# A minibinder against a DinB-like domain: the interface, residue by residue

The target was a DinB-like domain-containing protein from Planctomycetota.

Target sequence: MSDLLADLTHEYRRHKDLADKSLAGLSDEAFFASPGEAVNPPAIIVKHLAGNFHSRWTDFLTTDGEKPTRDRDAEFQITTADTRPHLMADWEAAWTVLFVTLSVLTEADMGKTVPIRGEAHTVRQALLRGLTHTVYHIGQILYAARILNAQGDWLTIKPGASRESRPGYFKKPT

Starting binder sequence: MFKSKYKFKDSEDFWAFAYLMAEIKLRGGLKTPPTDKEEGKKEIKEILKKSKDYEELKGFEVTDEEAEFALNFYYEILR

Every structure shown here, and every effect on binding, was computed with a predictive model; none of it was measured in an experiment.

## Helix 1 facing Ala89 to Thr96

The first variant carried Met21Asn, made in the starting design, which served as the first template. By the model's estimate, the mutation appeared to compromise binding severely. Met21 sits on the binder's helix 1, where its side chain rested against the target's Thr96. With asparagine there, the model could not place the variant with any confidence, so no replacement contacts can be described. A likely reason is that a flexible, greasy side chain gave way to a smaller, polar one. The template stayed as it was.

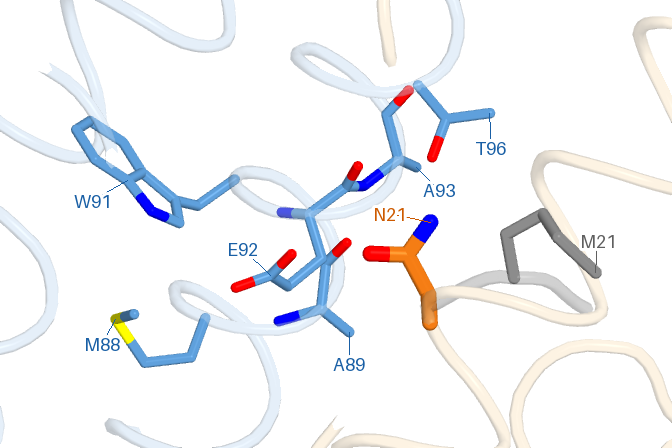
The binder's Met21Asn in close-up, old side chain gray and new one orange, with the target's Met88, Ala89, Trp91, Glu92, Ala93 and Thr96 in blue; the variant is laid onto the earlier design's pose. The close-ups each come from a single predicted structure, whose polar contacts are dashed; the text follows the consensus of the predictions, so the two can differ.

Next, consider Tyr19Asn. Relative to the template, the predicted affinity of the binder for the target was lowered, again by a wide margin. Tyr19, also on helix 1, lay against the target's Ala89, Asp90 and Ala93 and formed a hydrogen bond with Asp90. The asparagine variant had no trustworthy placement either. Asparagine can still hydrogen bond, but it lacks the aromatic ring, and that loss of surface probably mattered. The template kept its tyrosine.

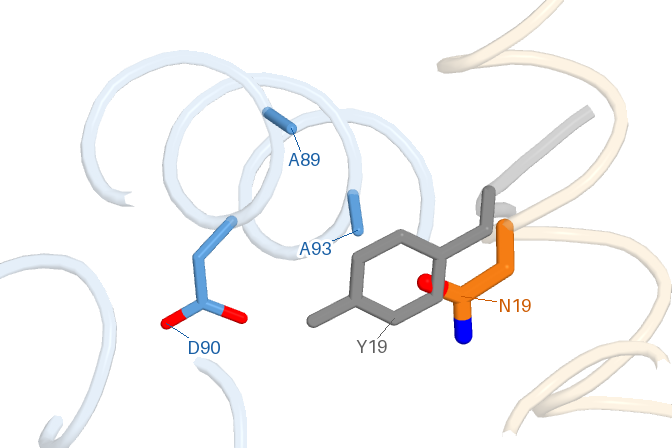
Close-up of the binder's Tyr19Asn beside the target's Ala89, Asp90 and Ala93.

## Helix 3 at Glu66 and Leu78

With Glu66Gln made, recognition of the target was predicted to continue essentially unaltered. Glu66 is on the binder's helix 3 and had no lasting contact with the target; nor did the glutamine. Small changes appeared elsewhere: the backbone of the binder's Ser4 gained a hydrogen bond with the backbone of the target's Ser103, Ser11 gained one with Asp59, and Trp15 lost its contact with Ala94. Removing a negative charge here probably mattered little because the side chain was not engaged. The mutation was not carried forward.

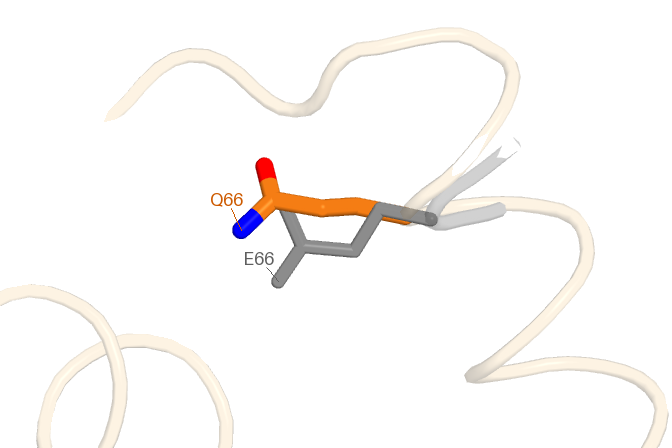
Close-up of the binder's Glu66Gln, with no target residue close enough to be drawn.

Introduced into the template, Leu78Trp produced a large predicted loss in binding to the target. Leu78, near the binder's C-terminus, had contributed a backbone hydrogen bond to the target's Arg13. The tryptophan instead spread over Lys16, Glu92, Trp95, Thr96 and Phe99, and the bond to Arg13 was gone. Meanwhile the binder's Trp15 gave up Ala93, Ala94 and Val97 and picked up Thr58, while Phe8 gained Val100. More contact at one site therefore did not mean a better variant. The likeliest reading is that so large a side chain could be accommodated only by disturbing the rest of the interface. Leucine remained in the template.

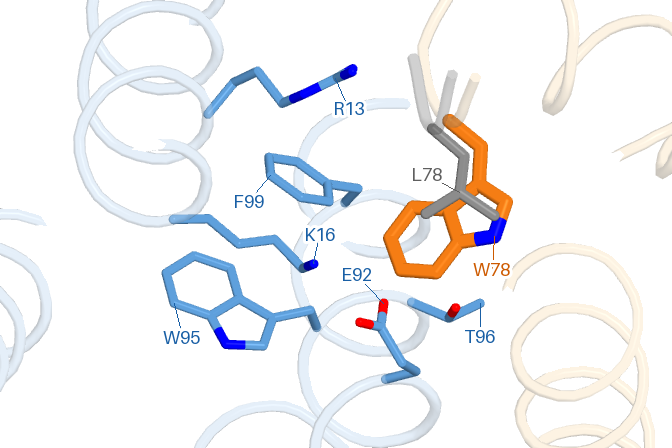
Close-up of the binder's Leu78Trp among the target's Arg13, Lys16, Glu92, Trp95, Thr96 and Phe99.

## Helix 1 from Lys25 to Glu12

By the model's estimate, Lys25Tyr appeared to compromise binding severely. In the template, the helix 1 residue Lys25 lay along the target's Glu92, although the like charges of Arg13 and Lys16 were close by. The tyrosine variant could not be placed with confidence. Losing a positive charge beside an acidic residue is a plausible cause, and it suggests that Glu92 counted for more than the two basic neighbors. Lysine stayed in the template.

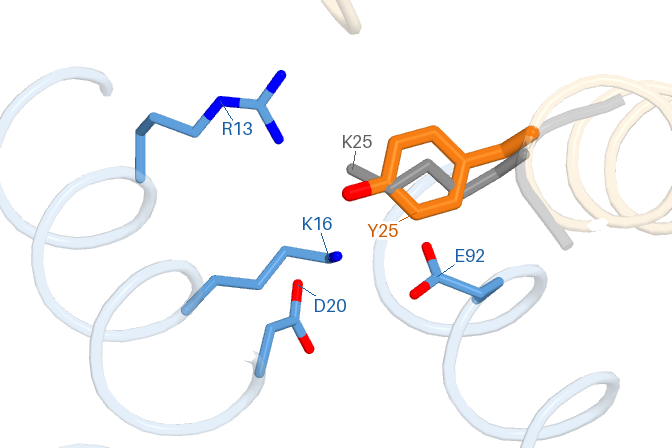
Close-up of the binder's Lys25Tyr near the target's Arg13, Lys16, Asp20 and Glu92.

Consider Trp15Arg. Relative to the template, the predicted affinity was neither raised nor lowered to any real extent. Trp15, on helix 1, had broad contact with the target's His54, Ala93, Ala94 and Val97 and a hydrogen bond with Thr58. Arginine kept only a glancing contact with His54. Tyr19 also lost Ala89, while Phe8 gained Val100 and the backbone bond between Ser4 and Ser103 appeared. Those gains look modest beside the losses, so the contacts do not fully explain the even result. The template retained its tryptophan.

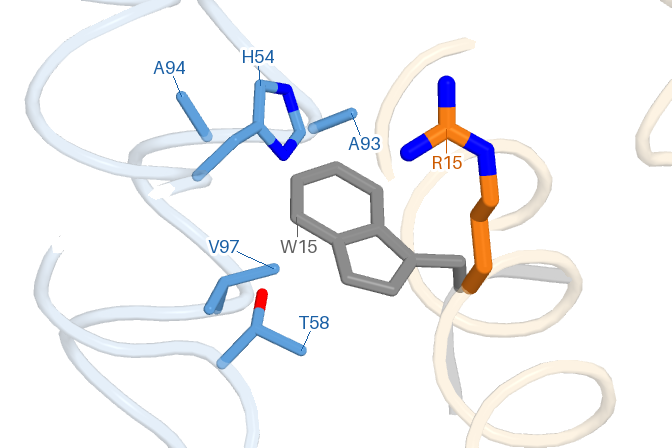
Close-up of the binder's Trp15Arg beside the target's His54, Thr58, Ala93, Ala94 and Val97.

With Glu12Lys made, recognition of the target was predicted to improve clearly. Glu12 is on helix 1 and had no lasting contact with the target, and the lysine that replaced it had none either. Elsewhere, Ser4 gained its backbone bond with Ser103 and Trp15 lost Ala94. Much the same pair of shifts accompanied Glu66Gln, which brought no gain, so they are a poor explanation. The mutation reversed a charge, which can act beyond direct contact, but that is only a possibility here. Glu12Lys was carried forward, and the template now had Lys12.

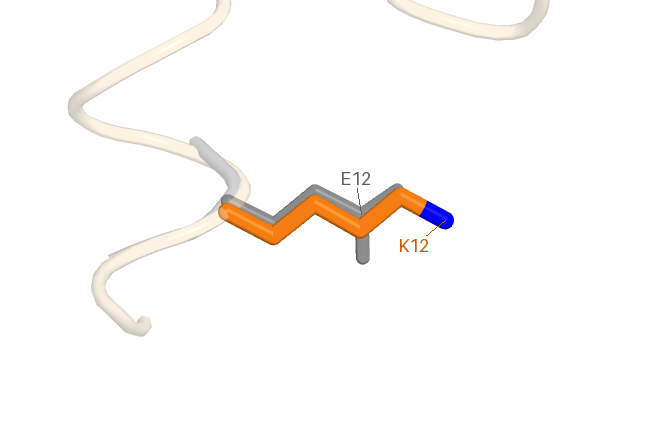
Close-up of the binder's Glu12Lys, with no target residue close enough to be drawn.

Introduced into this new template, Phe14Leu produced a clear predicted gain in binding to the target. Phe14, on helix 1, had lain against the target's Val97 and Val100, and leucine met the same two valines. Around it, Phe8 gained contact with Val100 and Trp15 regained Ala94, while the Ser4 bond to Ser103 was lost. The smaller side chain may have kept the greasy contact while leaving room for its neighbors. Phe14Leu was carried forward, giving a template with both Lys12 and Leu14.

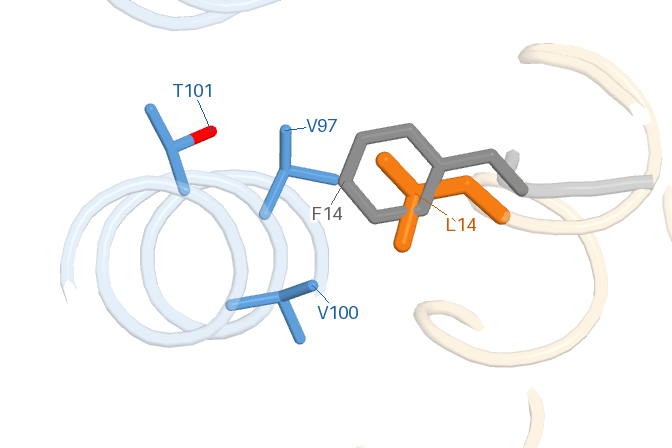
Close-up of the binder's Phe14Leu against the target's Val97, Val100 and Thr101.

## The C-terminal part of helix 3

By the model's estimate, Tyr75Met appeared to be neutral. Tyr75, on helix 3, had only brushed the target's Lys172, and methionine made no lasting contact at all. The binder's Lys25 also lost a salt bridge with Asp20. The even result suggests that Tyr75 had little to lose, so exchanging an aromatic side chain for a flexible one made little difference. The template was unchanged.

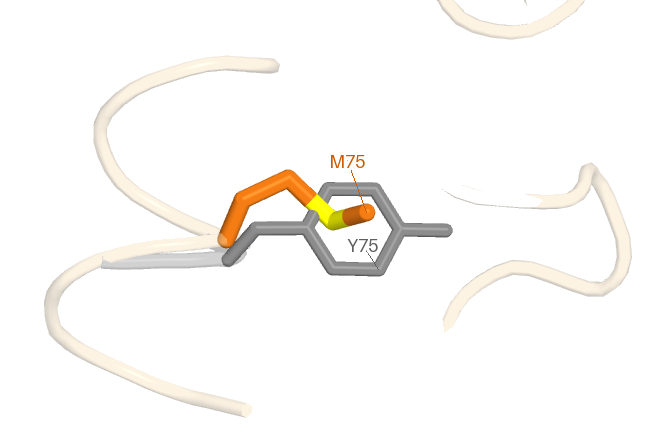
Close-up of the binder's Tyr75Met, with no target residue close enough to be drawn.

Consider Leu78Ile. Relative to the template, the predicted affinity was neither raised nor lowered appreciably. In this template, Leu78 had only slight contact with the target's Thr96 and Phe99, and isoleucine kept a slight contact with Thr96 alone. The two side chains are alike in size and greasiness, which probably accounts for the result and contrasts with the much bulkier tryptophan tried here earlier. Leucine was kept.

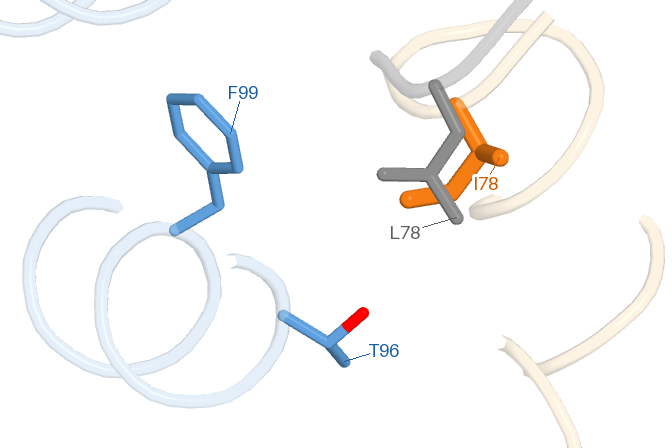
Close-up of the binder's Leu78Ile near the target's Thr96 and Phe99.

With Glu76Tyr made, recognition of the target was predicted to continue essentially unaltered. Glu76, on helix 3, had offered a backbone hydrogen bond to the target's Lys172. That bond disappeared in the variant, and the tyrosine made only light contact with Arg13. Since the glutamate's side chain had no listed role of its own, replacing it probably cost little; the backbone bond, too, seems to have been dispensable. The template kept Glu76.

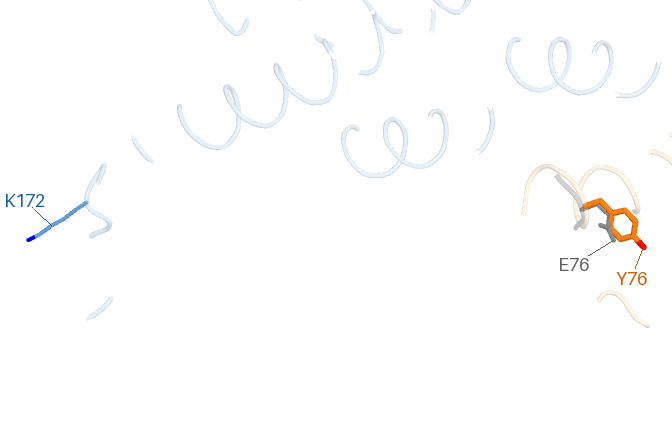
Close-up of the binder's Glu76Tyr beside the target's Lys172.

Introduced into the template, Ile77Trp produced no appreciable net change in predicted binding to the target. Ile77, on helix 3, had touched the target's Phe99 and formed a backbone hydrogen bond to Arg13. Tryptophan reached Thr9, Arg13, Phe99, Leu102 and Ser103, but the backbone bond from this position was lost, with Glu76 supplying one to Arg13 instead. Phe17 gained Val100 and Leu78 gained Phe99, whereas Phe73 lost Thr96 and Lys25 lost its salt bridge with Asp20. The extra aromatic surface may simply have been offset by those losses. Isoleucine stayed.

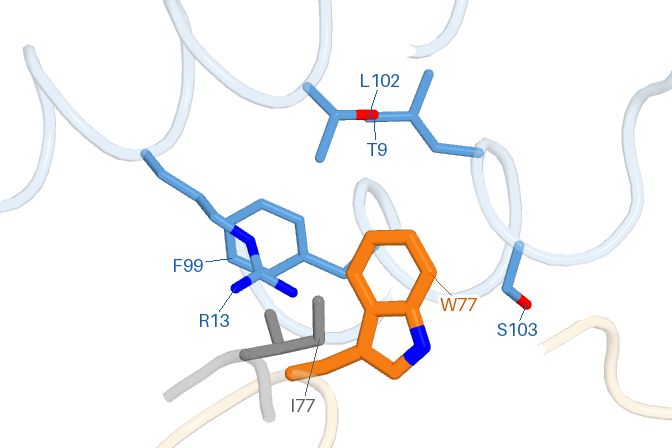
Close-up of the binder's Ile77Trp among the target's Thr9, Arg13, Phe99, Leu102 and Ser103.

By the model's estimate, Phe73Glu appeared to compromise binding severely. Phe73, on helix 3, had nestled against the target's Thr96, Phe99 and Val100. Glutamate held none of them, and the binder's Met1 also lost Ala6. Putting a negative charge where an aromatic ring had met a largely greasy surface is a likely cause. The template kept its phenylalanine.

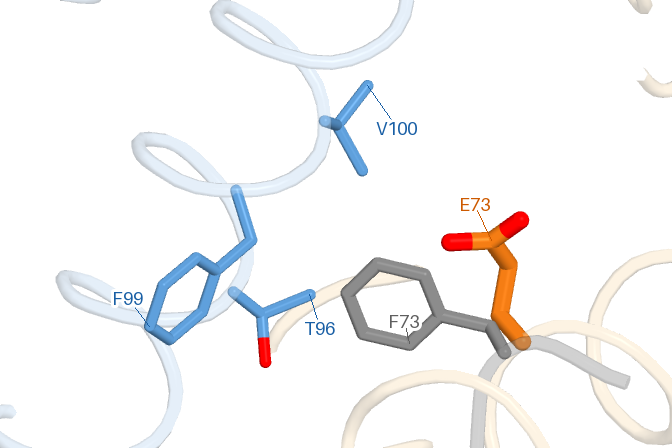
Close-up of the binder's Phe73Glu facing the target's Thr96, Phe99 and Val100.

## Helix 1 at Phe17 and Ala22

Consider Phe17Leu. Relative to the template, the predicted affinity was lowered, plainly though not drastically. Phe17, on helix 1, had rested against the target's Thr96, and leucine had no lasting contact there. Phe69 gained Val100, which evidently did not compensate. The smaller side chain probably gave up useful surface, whereas at position 14 the same exchange had preserved its contacts. Phenylalanine stayed in the template.

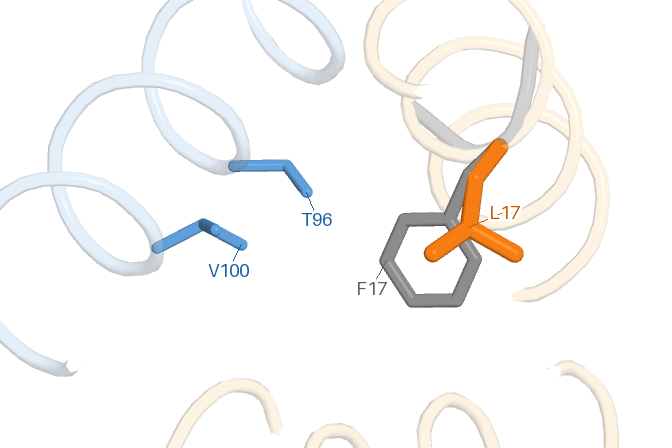
Close-up of the binder's Phe17Leu near the target's Thr96 and Val100.

With Ala22Phe made, recognition of the target was predicted to deteriorate sharply. Ala22, on helix 1, had touched the target's Ala89 and Glu92, and phenylalanine touched the same pair. The difference lay nearby: Leu26 lost Met88, Ala89 and Glu92, although Phe17 gained Val100. The added bulk probably pushed Leu26 out of its place. The template kept alanine.

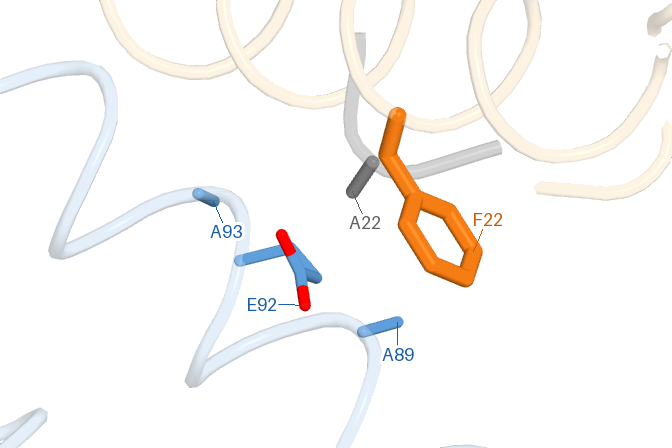
Close-up of the binder's Ala22Phe beside the target's Ala89, Glu92 and Ala93.

## The resulting design

The overall best was the template carrying Glu12Lys + Phe14Leu, which was predicted to bind far better than the starting design.

Final binder sequence: MFKSKYKFKDSKDLWAFAYLMAEIKLRGGLKTPPTDKEEGKKEIKEILKKSKDYEELKGFEVTDEEAEFALNFYYEILR

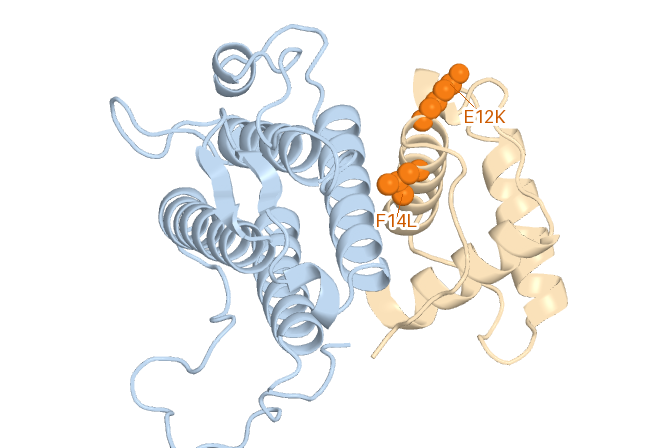
The whole final complex, with the target in pale blue, the binder in pale orange, and the side chains that differ from the start, Lys12 and Leu14, as orange spheres.

## What this target wants from a binder

The predictions favor a binder that lays helix 1 along the target's Met88 to Val100 stretch, with helix 3 covering Thr96, Phe99 and Val100. Greasy side chains carry much of this surface. Position 21 favors methionine over asparagine, position 73 phenylalanine over glutamate, and position 17 phenylalanine over leucine. Position 14 favors leucine over phenylalanine, so size has to be judged site by site.

Position 19 favors tyrosine, which pairs an aromatic ring with a hydrogen bond to Asp90. Position 25 favors lysine over tyrosine, in keeping with the acidic Glu92 and Asp20 nearby, though variants that lost the Asp20 salt bridge held level. Lysine is also favored over glutamate at position 12, for reasons the contacts leave open.

Crowding is worth avoiding. Position 22 favors a small alanine, and position 78 accepts leucine or isoleucine but not tryptophan. Position 77 tolerated tryptophan without profit. Positions 66, 75 and 76 look permissive, at least for the single change tried at each. So does position 15, where arginine matched tryptophan despite losing most of its contacts, a reminder that a count of contacts alone is an uncertain guide.